Designing a nanobody against an Activator of Hsp90 ATPase homologue domain

The surface this nanobody covers combines charged and polar loops, residues from neighbouring strands, and a largely nonpolar set of helical residues. It belongs to an Activator of Hsp90 ATPase homologue 1/2-like C-terminal domain-containing protein from Alphaproteobacteria. All structures here are computer models, and all effects on binding are predicted from them rather than measured.

Target sequence: MTDTTIRKSVFLAAPKSRVWEFLSKAELLGKWFHPAQHDLVQGEDYVLTSQKDGDRMCWGTVEKADPTDYMKWSFTVGPLNGAMTTVEWFLEDTAGGTRLSLAHSGLPEGSDGYGLVMALDKGWHGFLANLHDMD

Starting nanobody: DVQLVESGGGLVQAGGSLRLSCAASGFTIYDYEMYWGRQAPGKGREWVSDILRGSDETYYASSVKGRFTISRDNAKNTLYLQMNNLKPEDTALYYCVKIDWTGVLEKTTVWGQGTQVTVSS

Modelled complex:
Amino acid sequence: MTDTTIRKSVFLAAPKSRVWEFLSKAELLGKWFHPAQHDLVQGEDYVLTSQKDGDRMCWGTVEKADPTDYMKWSFTVGPLNGAMTTVEWFLEDTAGGTRLSLAHSGLPEGSDGYGLVMALDKGWHGFLANLHDMD
Amino acid sequence: DVQLVESGGGLVQAGGSLRLSCAASGFTIYDYEMYWGRQAPGKGREWVSDILRGSDETYYASSVKGRFTISRDNAKNTLYLQMNNLKPEDTALYYCVKIDWTGVLEKTTVWGQGTQVTVSS
């Protein structure tokens, strides 16, 4: 089984508890990624929307939430037409804050999926840079 | 040319029901993701419900889940929103949207003009 996975890490000058809020609280998630309709809670569906036009951009279910340590989303975007992928977040203490890591797996394979994977990789890079720049 | 024409709005008492229709022309409704949005006075646009292209898979905003049902009739090329147990908070201009994904996070949209729903307490 071939598994295409996007992996990213960013170092944040904040404790894990604060970084967790930026992943789980609807208002804070919207400051760097996309607004949510409510806080992200294990076992519940979530929908992320566009600040620009209110459109649904990303959605899925919060599959697992271990506060301050780990969160797992099932995750899809419009072009996938409901096919689910997996996003995993890992938080680790560091000397000056938190290492936040992302693994986005279950992505489409082959030449038909290449453009989607490239665009998702670029998107994650940009969003994580936004988060980093917020301090 | 692509057109979306909403109808079925009106004034209704809290607890009542309405069915909105969106008649589509210029394209086959089954081939596209369609959604209902709404805009209350002085507020931003709010996504309400989607139906996916080529399937019966549907999604709902948490504020309407269990009360609203999106559907379509492919023979009539028409999208519906059944709204039950209406609340004053549901008062808004309701519009349907055709979404055509042109890239991963890139899309084009066509909007209807909307139909007004007013829910009195």

Numbering runs sequentially along each chain, not by an antibody scheme. Each trial changes the template, meaning the best design so far, and is compared with it. CDR1, CDR2 and CDR3 are the nanobody's variable loops.

Q: Trial 1 makes the change V104N in CDR3. What happens?

A: Predicted affinity falls. The binder's Val104 rests against the target's helical Leu116, Ala119 and Leu120. The variant cannot be placed reliably, so its contacts are unknown, but a polar amide probably suits this nonpolar patch poorly. Val104 stays.

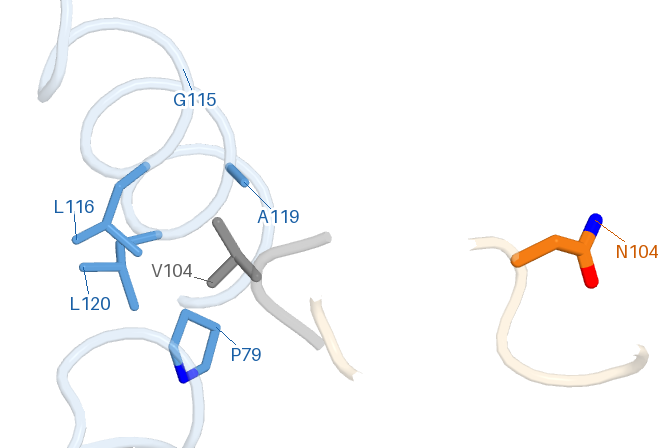
V104N laid onto the earlier design's pose near target Leu116, Ala119 and Leu120, with the old side chain gray, the new one orange and target residues blue. Throughout, dashed lines are the polar contacts of just the one model drawn; the text counts only contacts that most of the models share.

Q: Trial 2 pairs L52W in CDR2 with K107R in CDR3. How does it fare?

A: It is predicted to bind worse. In the template, Leu52 lies against target Asn81, while Lys107 forms salt bridges with target Asp53 and Asp55. The variant's position is uncertain. Tryptophan adds considerable bulk, and arginine keeps the charge but alters its shape and reach, so either could be responsible. Neither is kept.

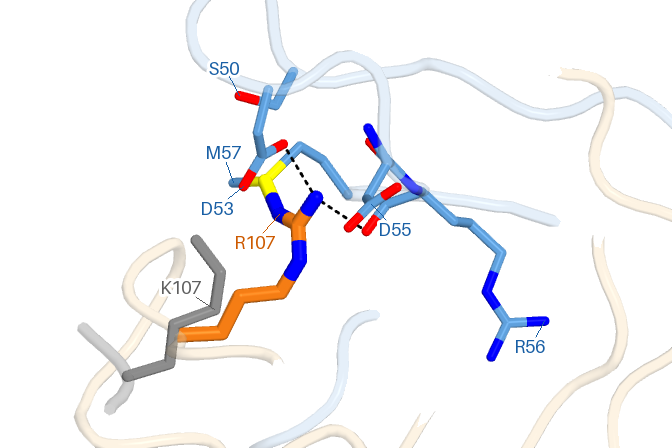
K107R with target Asp53, Asp55, Arg56 and Met57.

Q: What follows from L52N in CDR2 and G103I in CDR3, combined in trial 3?

A: Predicted affinity decreases. The binder's Leu52 contacts target Asn81, and its Gly103 only grazes target Pro79. No dependable model of the new complex emerges. Asparagine may pack less well than leucine, or isoleucine may restrict a loop that needs glycine's flexibility, but the trial cannot separate these possibilities. The starting design remains the template.

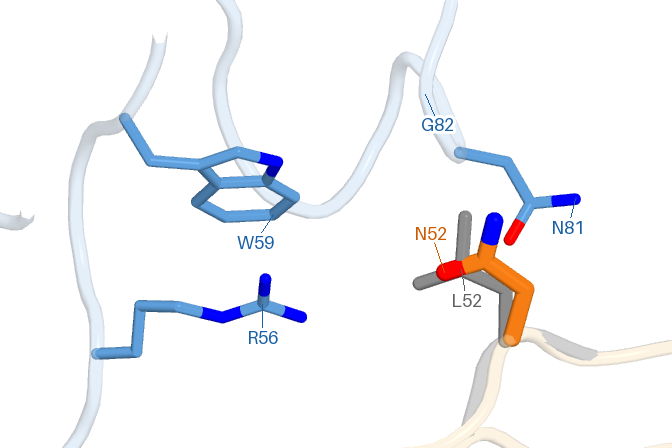
L52N laid onto the earlier design's pose, with target Arg56, Trp59, Asn81 and Gly82.

Q: Trial 4 introduces Y59M in CDR2. What is the effect?

A: The variant is predicted to bind far better. The binder's Tyr59 lies against target Arg56 and Trp59 and hydrogen-bonds to the latter, whereas Met59 keeps only the packing with Trp59. Elsewhere, binder Leu52 now reaches that tryptophan too, and framework Ser62 gains a backbone hydrogen bond with target Gln37. Flexible methionine may fit the indole ring in a way that lets nearby residues settle closer, outweighing the lost hydrogen bond. Y59M enters the template.

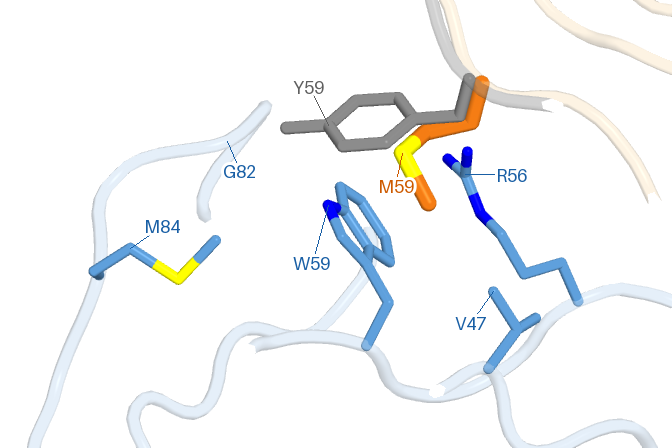
Y59M with target Val47, Arg56 and Trp59.

Q: In trial 5, CDR3 receives V104P. Which way does the prediction go?

A: Predicted affinity falls. Val104 contacts target Ala119 and Leu120 in this template, while Pro104 meets Gly115 instead. Binder Leu105 picks up target Val77, Pro79 and Leu116, but binder Tyr35, Leu52 and Trp101 lose their packing with target Asp55, Trp59 and Met57, respectively. Proline's constrained backbone probably shifts the loop, with costs across the interface. The change is dropped.

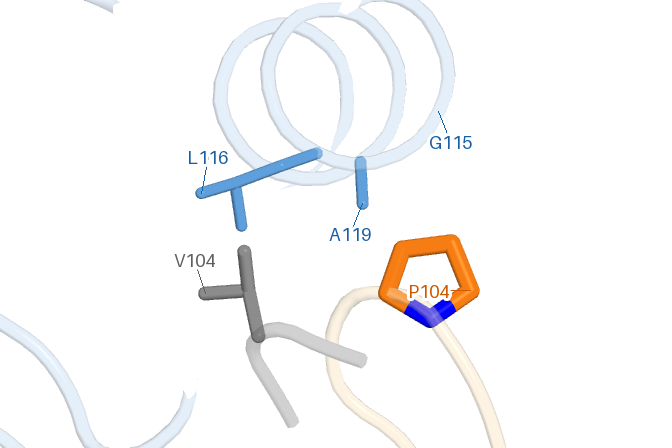
V104P near target Gly115, Leu116 and Ala119, with the old binder laid onto the new pose.

Q: Trial 6 removes a hydroxyl from CDR1 through Y35F. What results?

A: Predicted affinity decreases sharply. The binder's Tyr35 both touches target Asp55 and hydrogen-bonds to it. Phenylalanine cannot make that side-chain bond, and the variant has no reliable placement. The hydroxyl therefore seems important for holding the target's charged loop in this template, which keeps Tyr35.

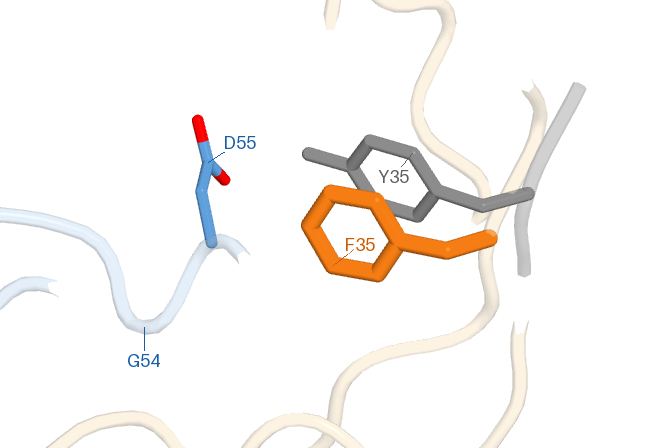
Y35F beside target Gly54 and Asp55.

Q: How does I99R in CDR3 perform in trial 7?

A: Predicted affinity rises. The binder's Ile99 hardly reaches target Asp55, whereas the longer, positively charged Arg99 forms a salt bridge with it. Framework Trp47 also gains contact with that aspartate. The new arginine sits near the like charge of target Arg56, but the attraction apparently outweighs the repulsion. I99R is carried forward.

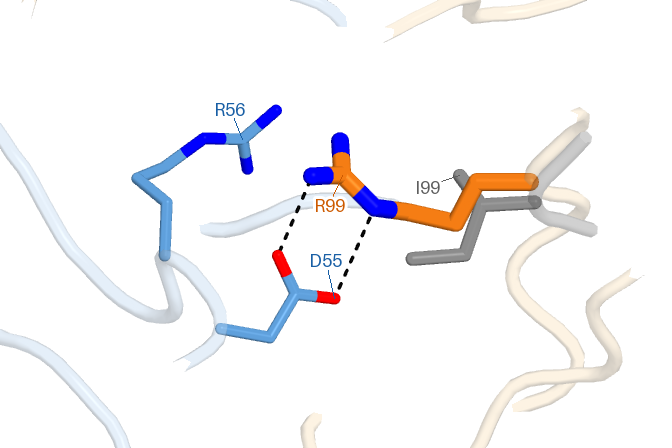
I99R with target Asp55 and Arg56.

Q: Trial 8 combines W101L and K107N, both in CDR3. What is the outcome?

A: This design is predicted to bind far worse. The template's Trp101 covers target Met57, Gly78 and Pro79, and its Lys107 pairs with target Asp53 and Asp55. The variant's contacts cannot be read with confidence. Leucine offers less surface than tryptophan and asparagine lacks lysine's charge, so both could contribute. The template is unchanged.

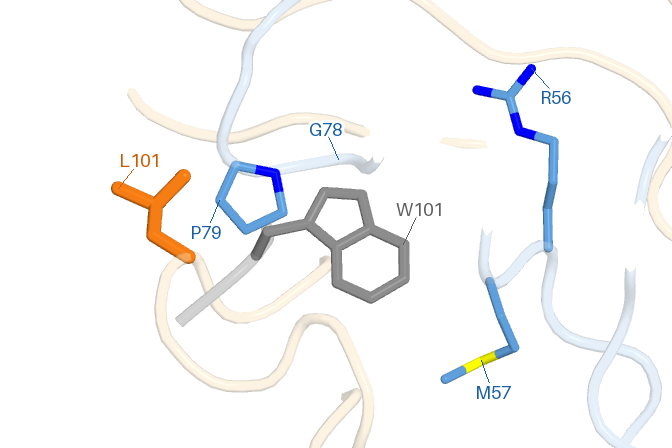
W101L with target Arg56, Met57, Gly78 and Pro79.

Q: Trial 9 brings together E57Q in CDR2 and L105M in CDR3. How does it compare?

A: Predicted affinity increases. The binder's Glu57 just brushes target Gly82, and Gln57 remains peripheral, near target Trp59, Asn81 and Gly82. Binder Met105 lies against target Met57 and Phe127, just as Leu105 does. These contacts do not explain the gain. Removing a negative charge or fitting a more flexible side chain might help, but neither change can be credited alone. Both join the template.

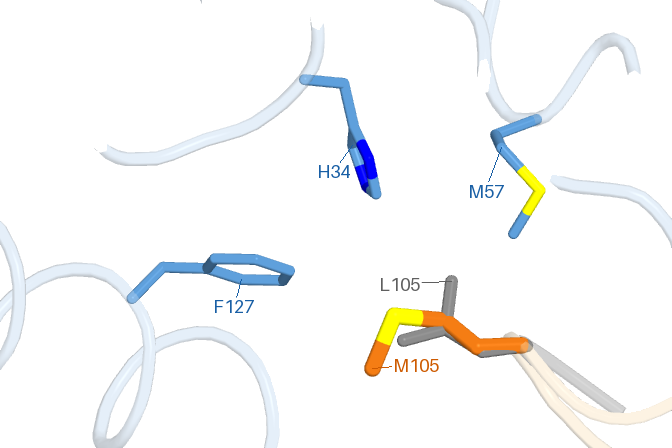
L105M with target His34, Met57 and Phe127.

Q: Trial 10 applies the CDR1 change Y35F to the current template. What happens?

A: Predicted affinity is about the same. Here the binder's Tyr35 touches target Asp55 without a hydrogen bond, and Phe35 preserves that contact, while binder Ser62 gains packing with target Gln37. The contrast with trial 6 may arise because Arg99 now holds Asp55 and makes the hydroxyl dispensable, although the template has also acquired E57Q and L105M. The same change can thus have very different costs in different backgrounds. Tyr35 is retained.

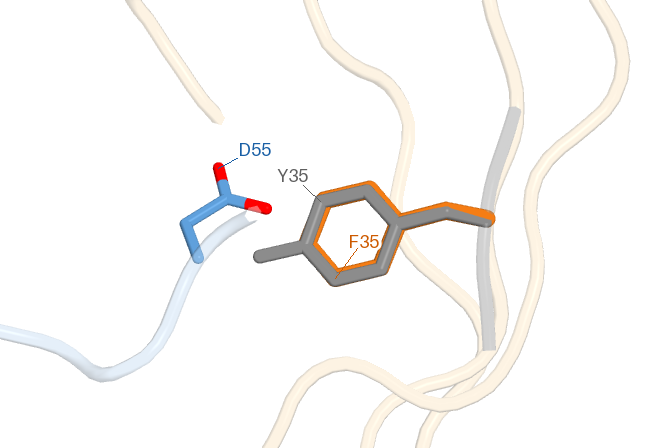
Y35F next to target Asp55.

Q: What does R53K in CDR2 do in trial 11?

A: It leaves predicted affinity essentially unchanged. Both Arg53 and Lys53 of the binder lie against target Asn81 and share a backbone hydrogen bond with it. That interaction seems not to need arginine's guanidinium group, so another long, basic side chain serves as well. The template keeps Arg53.

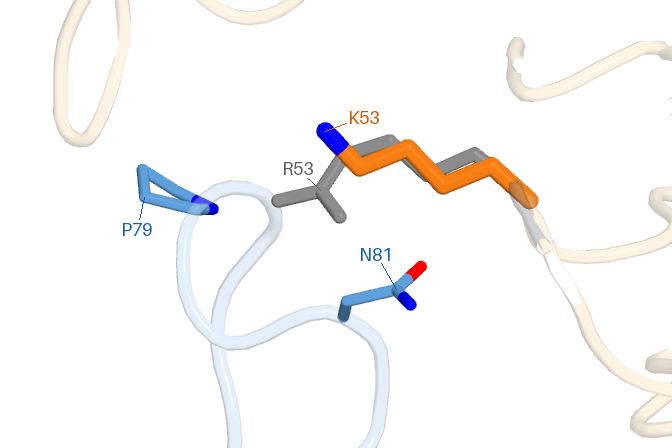
R53K with target Pro79 and Asn81.

Q: Trial 12 places D100T in CDR3. How does the design respond?

A: It is predicted to bind about as well as the template. Neither Asp100 nor Thr100 of the binder makes a consistent contact with the target, which probably explains why losing the charge matters little. The change is not adopted.

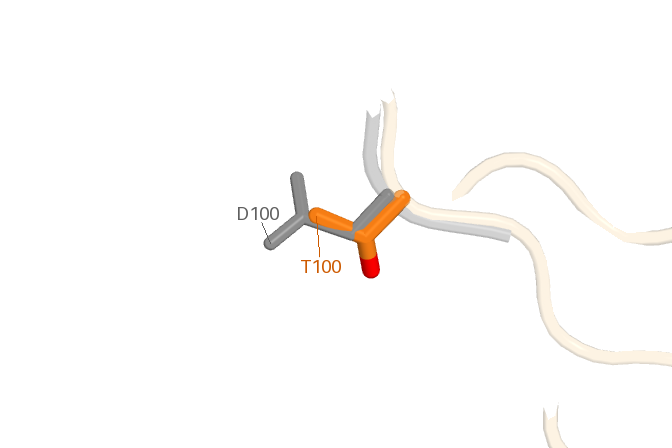
D100T, with no target residue close enough to be drawn.

Q: Trial 13 makes the CDR3 change K107N by itself. What is the result?

A: Predicted affinity decreases. The salt bridges from binder Lys107 to target Asp53 and Asp55 disappear, and Asn107 finds no lasting partner. Binder Tyr35 also loses its packing with Asp55, and binder Trp47 loses its backbone-to-backbone hydrogen bond with target Gly54. A new contact between binder Met105 and target His34 does not appear to compensate. The lysine probably helps hold this whole acidic loop against the nanobody, and it stays.

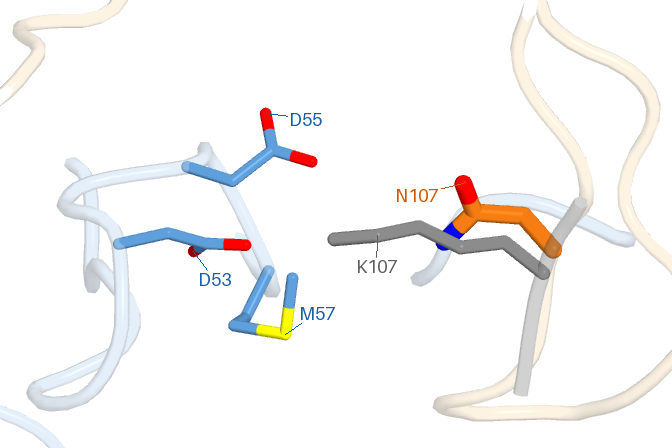
K107N with target Asp53, Asp55 and Met57.

Q: In trial 14, the change is W101S in CDR3. How does it fare?

A: Predicted affinity falls steeply. The binder's Trp101 spreads across target Met57, Gly78 and Pro79, and with serine there the complex has no trustworthy arrangement. A small polar side chain presumably cannot replace the broad ring. Together with the milder loss from K107N alone, this suggests that W101L contributes to the result of trial 8, though the templates differ. Trp101 remains.

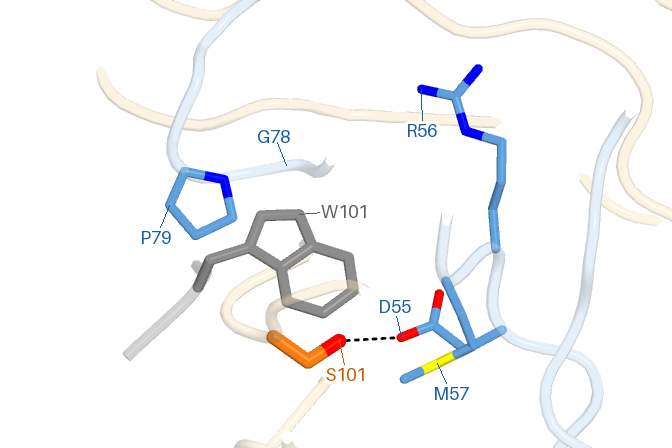
W101S with target Met57, Gly78, Pro79 and nearby residues.

Q: Trial 15 combines R99F and V104Y in CDR3. What follows?

A: The variant is predicted to bind much worse. Binder Phe99 touches target Asp55 but cannot replace arginine's salt bridge. Binder Tyr104 meets target Gly115 and Leu116 in place of valine's partners, Val77, Ala119 and Leu120. The binder's Trp47 loses its backbone bond to target Gly54 and its packing with Asp55, and its Trp101 parts from target Met57. New packing appears between binder Asp50 and target Arg56, and between binder Met105 and target Val77. Lost charge and added bulk may both matter, but their effects are not isolated. Neither change is kept.

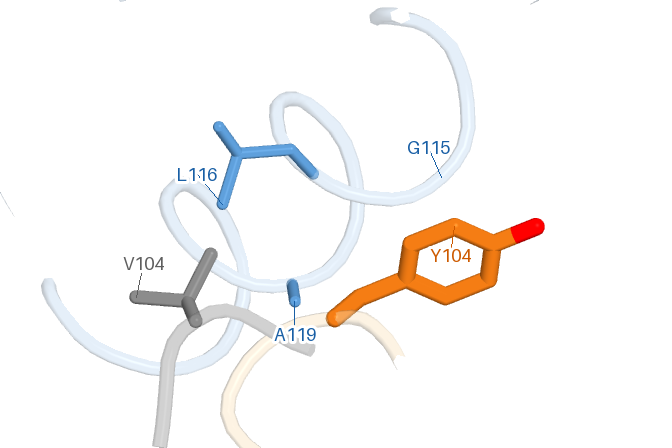
V104Y near target Gly115, Leu116 and Ala119, with the old binder laid onto the new pose.

The best design overall is the one from trial 9, carrying E57Q, Y59M, I99R and L105M. It is predicted to bind far better than the starting nanobody, and its interface is modelled with confidence.

Final sequence: DVQLVESGGGLVQAGGSLRLSCAASGFTIYDYEMYWGRQAPGKGREWVSDILRGSDQTMYASSVKGRFTISRDNAKNTLYLQMNNLKPEDTALYYCVKRDWTGVMEKTTVWGQGTQVTVSS

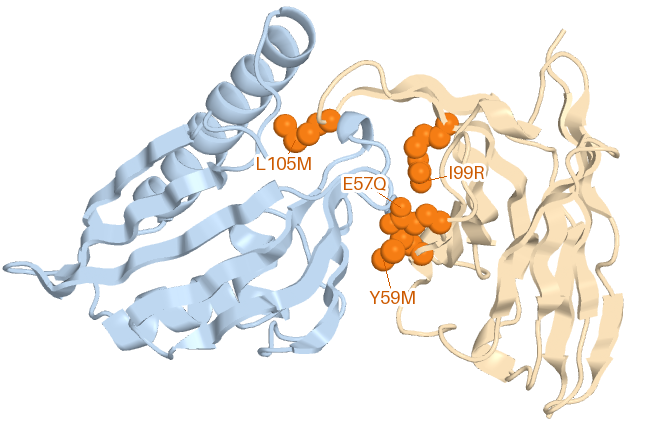
The whole final complex, with the target pale blue, the binder pale orange and the side chains that differ from the start as orange spheres.

The predictions favor a binder that complements the target's charged loop. Binder Arg99 and Lys107 supply positive charge to target Asp55, with Lys107 also reaching Asp53, while binder Glu33 and Asp50 pair with target Arg56. Framework Trp47 lies along the same loop, although it, Glu33 and Asp50 are never varied. Tyrosine is the safer choice at binder position 35, since phenylalanine is tolerated only in the later template.

On the nonpolar surfaces, the predictions favor the binder's broad Trp101 over target Met57, Gly78 and Pro79, its compact Val104 beside target Ala119 and Leu120, and its flexible Met59 against target Trp59. Binder Met105, on target Met57 and Phe127, is supported only together with Gln57. Binder Leu52 and Arg53 cover target Asn81, with lysine acceptable at 53, and binder position 100 tolerates threonine. The changes to avoid, according to the models, are shrinking Trp101, removing the positive charge at 99 or 107, and putting asparagine, proline or possibly a bulky aromatic residue at 104.